Target, a DUF309 domain-containing protein from Arcobacteraceae: MDINLQLEEIILLLDQNKFVESHDIFEELWRKYKNNESTRKESFILKAFVNGSVSIELYKMQRFEHCSNVWNTYKKYEYLIDEIDSLNKKNYQKIKEIIYEKREKTIK

Starting design, a 71-residue minibinder: QRPFTAAEKARAERELIAFARYLRARGIREPGNIRAYLLLEEVEGQEVADSAFRFLNEEDISFREVMELVR

Co-folded model of the target and the binder:
């Protein structure tokens, strides 16, 4: 399944620091992918992005325990980005880079 | 990350289900995870919200799906 257009829109949202909006689109994609057997493995990458994007917003809100919990989930599934055989892989790698960049700018 | 005991998980699960039922009874549209978390935090406090949504996050299910399952 090719979702590169949606991922490119999310990349624009992340660049604009719109992390809740990014989370919402990632969450919709995650829910669809996890309910289809052929995309279930890839759904864990989307779950990682749901949690990674919102972790930044939770830190800004000073919700540090929940920030840590969702970031742990991101880290749990992040490795799949390099292992996945998917048309979406390049955009997943770019989203990973943006999430780390934005976290570094937010968390000192 | 602090340990999450079986007793704490059971309580977190009960809180999550109760909250989903509360929202469904009031006709509130199914919020996504972050919005549901913030709403629960507002009405029950940060400790309850953190615990409930840590449980949810560990159970590979969205809050929207929890609301679909409760009646």
């Amino acid at each position: 399944m090719d979702i590169n257009l949606q991922l490119e829109e999310i990349i624009l949202l992340l660049d604009q620091n719109k992390f809740v909006e990014s989370h919402d689109i990632f969450e919709e994609l995650w829910r669809k992918y996890k309910n289809n057997e052929s995309t279930r493995k890839e759904s864990f990458i989307l779950k990682a992005f749901v949690n990674g994007s919102v972790s930044i917003e939770l830190y800004k809100m000073q919700r540090f325990e929940h920030c840590s919990n969702v970031w742990n989930t991101y880290k749990k599934y992040e490795y799949l980005i390099d292992e996945i055989d998917s048309l979406n892989k390049k955009n997943y790698q770019k989203i990973k880079e943006i999430i780390y960049e934005k976290r570094e700018k937010t968390i000192k | 990350q602090r340990p999450f005991t079986a007793a704490e998980k059971a309580r977190a699960e009960r809180e999550l289900i109760a909250f989903a039922r509360y929202l469904r009874a009031r006709g509130i549209r199914e919020p996504g995870n972050i919005r549901a978390y913030l709403l629960l935090e507002e009405v029950e406090g940060q400790e309850v919200a953190d615990s409930a949504f840590r449980f949810l996050n560990e159970e590979d299910i969205s809050f929207r799906e929890v609301m679909e399952l409760v009646r």

The site was largely helical. Target His23, Val54, Leu58 and Met61 offered a packing surface for the binder's second helix, with Arg63, Glu65 and His66 nearby. Target Lys47, Asn51, Asn69, Asn72 and Thr73 supplied hydrogen bonds, while Trp30, Arg31, Lys34 and Arg40 faced the binder's last loop and fourth helix. All structures were modeled, and every effect on binding is a prediction drawn from them, not a measurement. Substitutions refer to the binder, and "the template" is the best design at the time of each trial.

## Trial 1

E30G with I34F tightened the predicted hold on the target relative to the starting design. In helix 2, binder Ile34 had packed against target His23, Val54 and Leu58; Phe34 kept these and reached Val20 and Met61, suggesting that a broad ring covered this mostly nonpolar patch better. Binder loop position 30 made no steady contact either way, but its contribution was not isolated. Both substitutions entered the template.

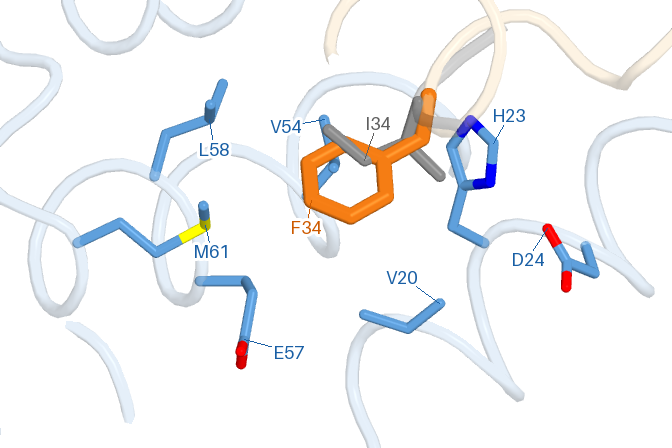
I34F beside target Val20, His23, Val54, Leu58 and Met61, with the old side chain gray, the new one orange and target residues blue. These views use one predicted model apiece and draw its polar contacts as dashes; the text counts only contacts that most of the models share.

## Trial 2

The D50S/F53R variant, built from the template, was predicted to be the weaker binder. In helix 3, binder Ser50 lost the packing of Asp50 against target Glu65, while Arg53 settled against target His66, which Phe53 had only grazed. Binder Gln1 and Tyr37 also let go of target Asn72 and Leu58, respectively, and these losses may have outweighed the gains.

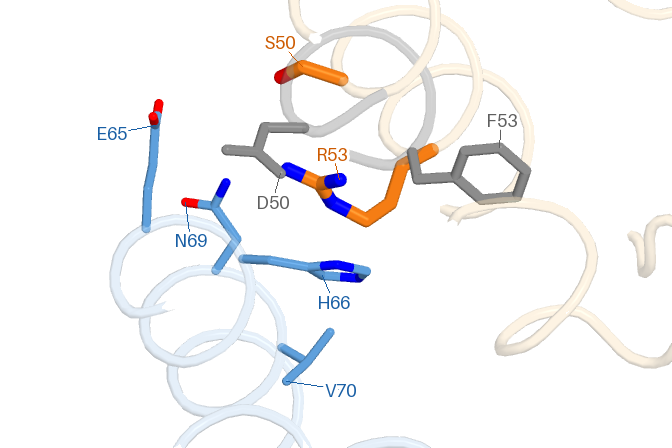
F53R and D50S with target Glu65, His66, Asn69 and Val70.

## Trial 3

I17R, D50T and E65D were evaluated together, and predicted binding was about as tight as the template's. Binder Thr50 packed against target His66 as well as Glu65. In helix 4, binder Asp65 preserved the salt bridge to target Lys34 and added one to Arg31, while position 17 still made no steady contact. The added contacts brought no net benefit, and the template was retained.

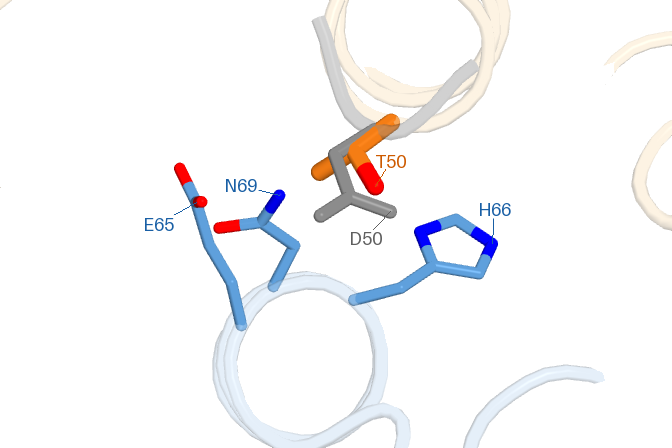
D50T with target Glu65, His66 and Asn69.

## Trial 4

Q1L with E41R left the predicted hold much looser. At the binder's N-terminus, Leu1 could not reproduce the hydrogen bond from Gln1 to target Asn72 and rested against Asn69 instead. In helix 2, binder Arg41 replaced a salt bridge to target Arg63 with a pairing of positive charges. Repulsion was a plausible cause, although the substitutions were not separated.

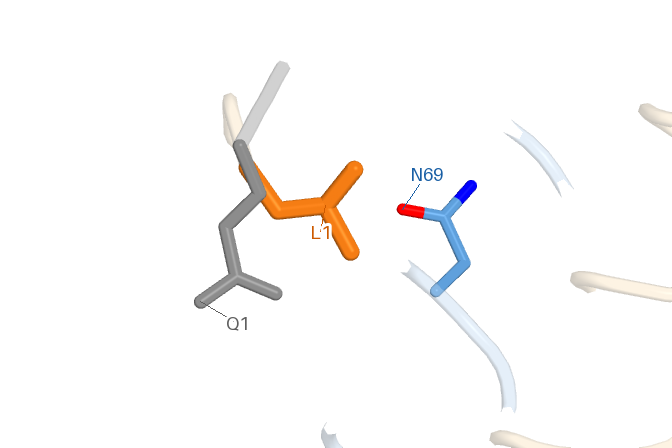
Q1L near target Asn69, with the old binder laid onto the new pose.

## Trial 5

The F34M/R64N variant was modeled as a weaker binder than the template. Binder Met34 retained most of the phenylalanine's partners but missed target Met61. In helix 4, binder Asn64 removed a positive charge beside target Arg31 but only brushed that residue and Glu27. Any electrostatic relief apparently failed to offset the reduced packing.

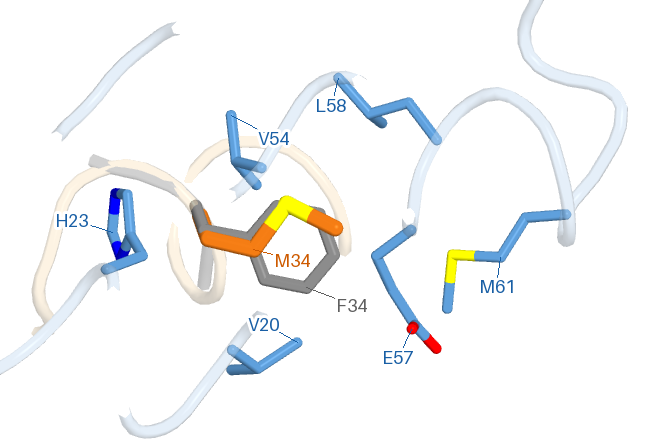
F34M with target Val20, His23, Val54, Leu58 and Met61.

## Trial 6

Q1W, F34L and S62V together gave a looser predicted binder. Binder Leu34 held target Val20 and Val54 but lost His23, Leu58 and Met61, and Trp1 gave up the bond to target Asn72 without finding a steady partner. In the last loop, binder Val62 added target Glu27 to the Trp30 and Arg31 contacts of Ser62, evidently too little to compensate.

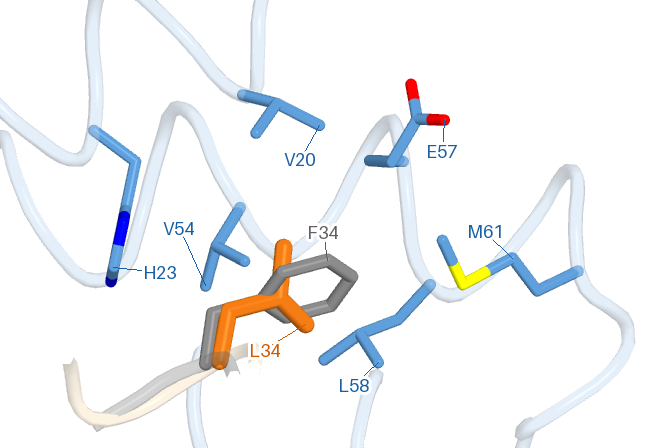
F34L with target Val20, His23, Val54, Leu58 and Met61.

## Trial 7

F34Y with Y37V greatly loosened the predicted hold. Binder Tyr34 brought a hydroxyl to a mostly nonpolar patch and lost target Met61. One helical turn away, binder Tyr37 had lain against target Leu58 and His66, whereas the short Val37 scarcely reached His66. Either change could have weakened the packing of helix 2.

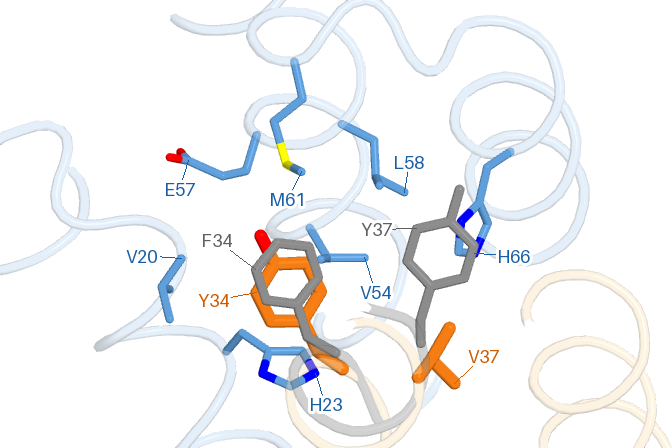
F34Y and Y37V with target Val20, His23, Val54, Leu58, Met61 and His66.

## Trial 8

The F34W/R64Y variant was predicted to be much the weaker binder. Binder Trp34 gained target Glu57 but lost Val20, and binder Leu38 came away from target Met61, suggesting that the larger ring fitted differently. Binder Tyr64 packed against target Arg31 without the like charge of Arg64, yet this did not rescue the pair.

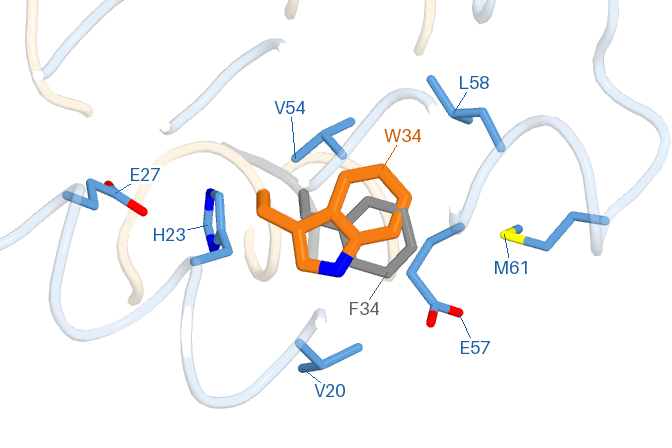
F34W with target Val20, His23, Val54, Glu57, Leu58 and Met61.

## Trial 9

L38R and D60H were evaluated next, and predicted binding roughly matched the template's. Binder Arg38 packed against target Met61 as Leu38 had, but placed its charge near Arg63. In the last loop, binder His60 kept the backbone bond to target Lys34, added hydrogen bonds to Trp30 and Ser43, and packed against Trp30, Lys34, Phe44 and Lys47. Binder Phe34 meanwhile lost target His23 and Leu58, perhaps canceling those gains. Neither substitution was adopted.

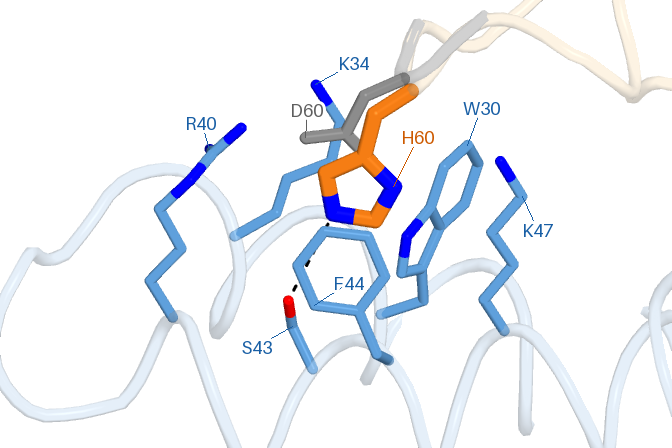
D60H with target Trp30, Lys34, Ser43, Phe44 and Lys47.

## Trial 10

F34Q, I61R and S62V left the predicted hold far looser, and the binder could not be placed reliably. In the template, binder Phe34 had covered the nonpolar patch, while Ile61 lightly touched target Trp30 and Lys34, and Ser62 packed against Trp30 and Arg31. A polar amide on that patch and a positive charge near target Lys34 were both plausible liabilities, but no new contacts could be assigned.

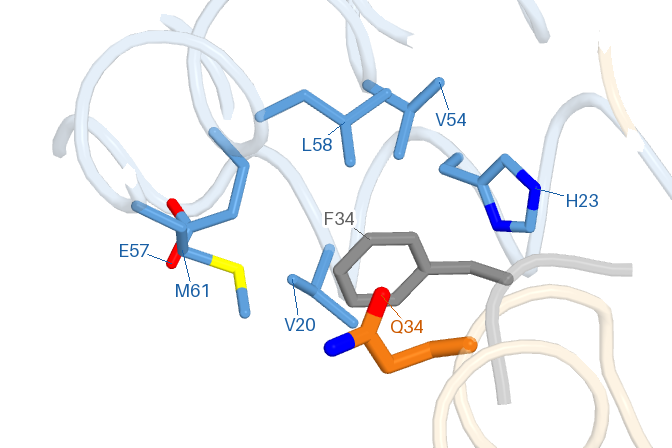
F34Q laid onto the earlier design's pose, with target Val20, His23, Val54, Leu58 and Met61.

## Trial 11

The Y37F/R54L variant was computed to bind much more weakly than the template. Binder Phe37 preserved the packing against target Leu58 and His66, and Leu54 in helix 3 kept target Asn69 while adding His66. Binder Glu59 lost its backbone bond to target Lys47, but the contacts did not explain so large a decline.

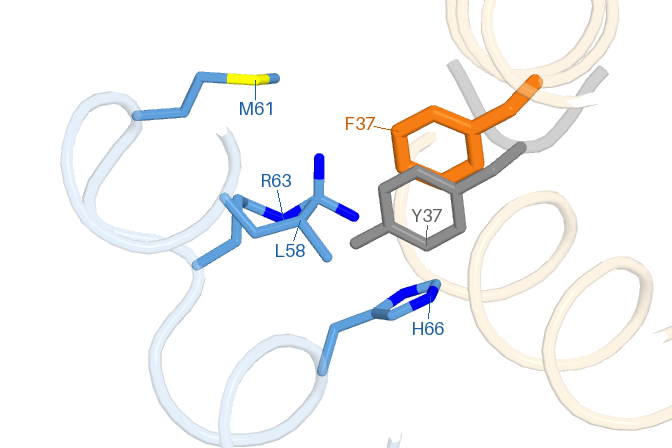
Y37F with target Leu58, Met61, Arg63 and His66.

## Trial 12

Y37R, F53M and E68F together produced a far looser predicted binder. Binder Arg37 hydrogen-bonded to target His66 but abandoned Leu58 and brought a positive charge close to Arg63, probably a poor exchange for the aromatic ring. Binder Met53 and Phe68 lost their predecessors' faint contacts with target His66 and Arg31, respectively.

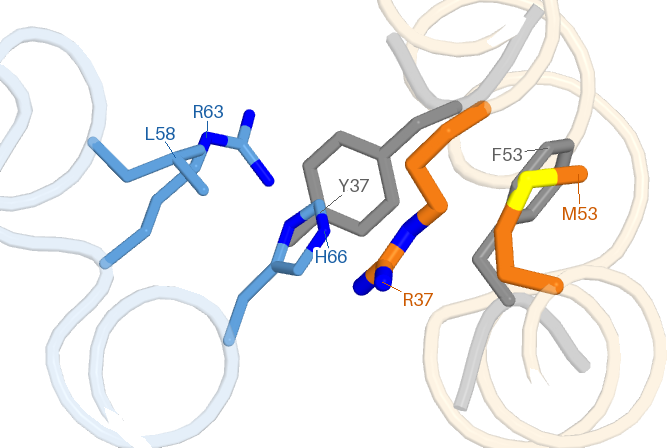
Y37R and F53M with target Leu58, Arg63 and His66.

## Trial 13

N57R, D60R and E68R greatly loosened the predicted hold, leaving no trustworthy pose. Binder Asn57 in helix 3 had hydrogen-bonded to target Asn51 and Thr73, and through a backbone bond to Lys47. Binder Asp60 had bonded to target Lys34, and Glu68 had grazed Arg31. Long cationic side chains probably suited this basic surface poorly.

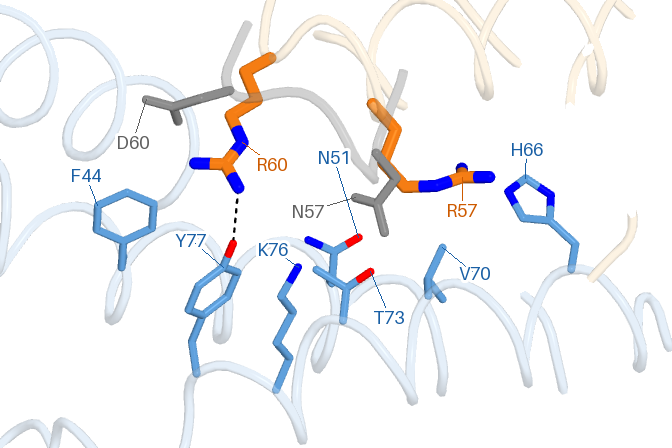
N57R and D60R with target Phe44, Asn51, Val70, Thr73 and Lys76.

## Trial 14

The G32L/R64K/E65Q variant was predicted to be a much weaker binder. Binder Leu32, in the loop before helix 2, packed against target Asp24 and Glu27, where glycine had made little contact, and Lys64 lay against target Arg31. Binder Gln65 reduced the salt bridge with target Lys34 to a hydrogen bond. The lost charge may have mattered, as may the lost backbone freedom of glycine.

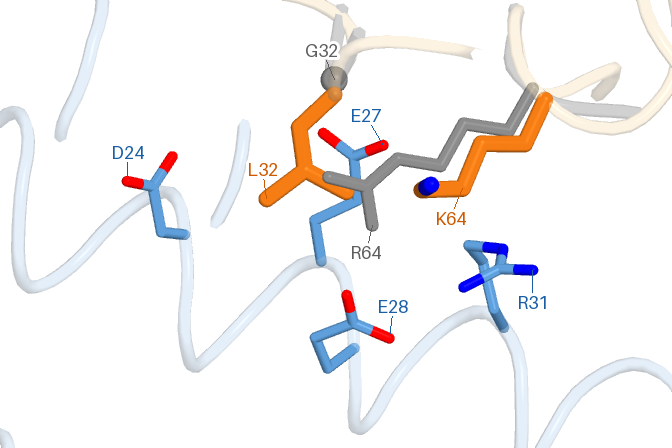
G32L and R64K with target Asp24, Glu27, Glu28 and Arg31.

## Trial 15

F53M and E65N were evaluated together, and modeled binding was far looser than the template's. Binder Met53 packed more fully against target His66 than Phe53 had, but Asn65 traded the salt bridge to target Lys34 for a hydrogen bond to Arg31. Together with trials 3 and 14, this suggested a preference for an acid at binder position 65.

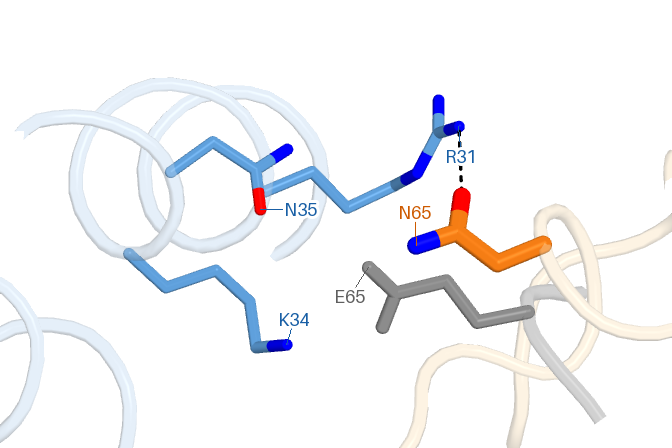
E65N with target Arg31, Lys34 and Asn35.

## Trial 16

T5S, L38R and D50T tightened the predicted hold relative to the template. Binder Thr50 again packed against target Glu65 and His66, and removed an acid from beside the former. Binder Arg38 kept target Met61 despite the nearby charge of Arg63, and loop position 5 still had no steady contact. Binder Glu41 gained packing against target Arg63, while Phe34 lost Leu58. L38R and D50T had each appeared in a neutral combination, so no single substitution could be credited. All three entered the template.

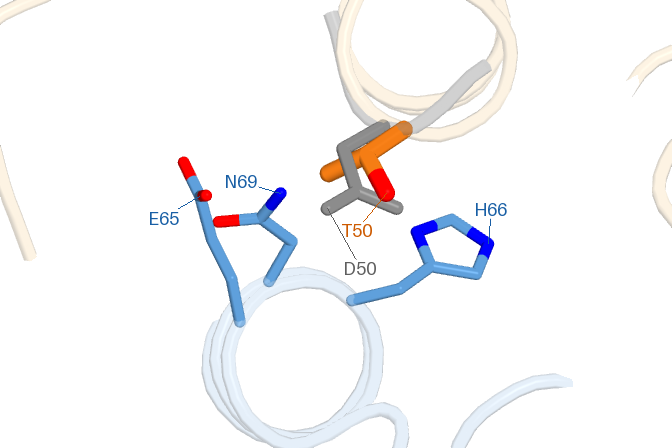
D50T with target Glu65, His66 and Asn69.

## Trial 17

The Y37I/N57D/R64M variant, built from the updated template, was predicted to be much the weaker binder. Binder Asp57 gained a salt bridge to target Lys47 and kept Thr73, but lost the hydrogen bond to Asn51. Binder Ile37 held target His66 without reaching Leu58, and Met64 preserved packing against target Arg31. Binder Gln1 and Arg2 also lost their bonds to target Asn72 and Glu65, respectively. Better local charge pairing apparently could not offset these losses.

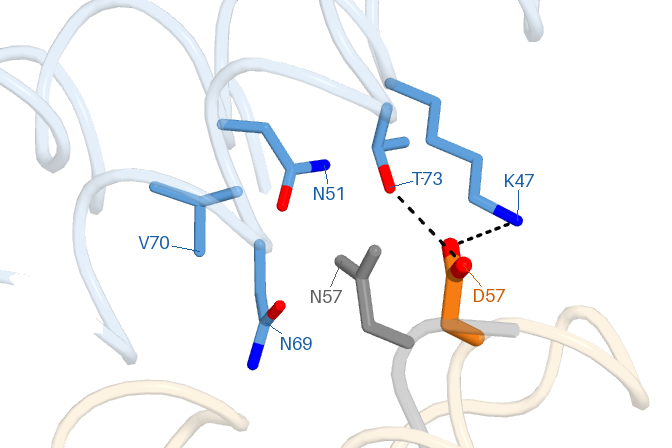
N57D with target Lys47, Asn51, Asn69, Val70 and Thr73.

## Final design and target preferences

The best design came from trial 16 and carried T5S, E30G, I34F, L38R and D50T. It had a confidently modeled interface and was predicted to bind far better than the starting design.

Final sequence: QRPFSAAEKARAERELIAFARYLRARGIRGPGNFRAYRLLEEVEGQEVATSAFRFLNEEDISFREVMELVR

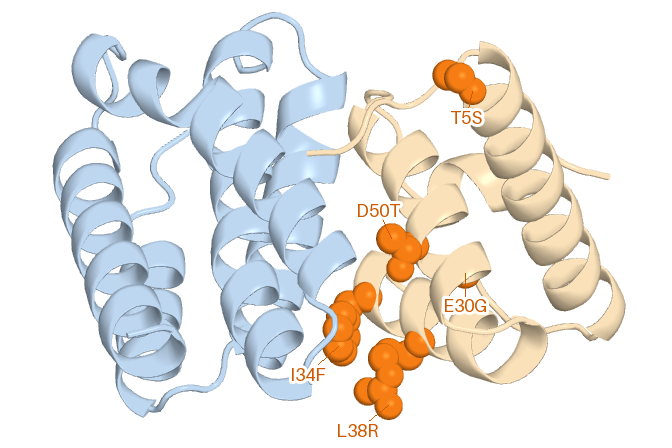
The final complex, with the target pale blue, the binder pale orange and side chains differing from the start as orange spheres.

Every trial combined substitutions, so preferences at single positions remain inferences. The predictions favored phenylalanine at binder position 34, over target Val20, His23, Val54 and Met61, and tyrosine at 37, against target Leu58 and His66. Variants replacing Phe34 or Tyr37 all fared worse, even with other aromatics. Binder position 38 accepted leucine or arginine against target Met61, and threonine at 50 fitted against target Glu65 and His66.

Around this core, the predictions favored acids at binder positions 41 and 65, paired with target Arg63 and Lys34. They also favored keeping binder Asn57 for target Asn51 and Thr73, Gln1 for target Asn69 and Asn72, and Asp60 beside target Arg40 and Lys47, although a variant with His60 held level. They argued against neutralizing binder position 65 and against arginine at 37, 41, 57, 60 or 61, near basic target residues. Like charges were not always prohibitive, however: binder Arg38 and Arg64 both remained in the best design, and no variant replacing Arg64 improved predicted binding.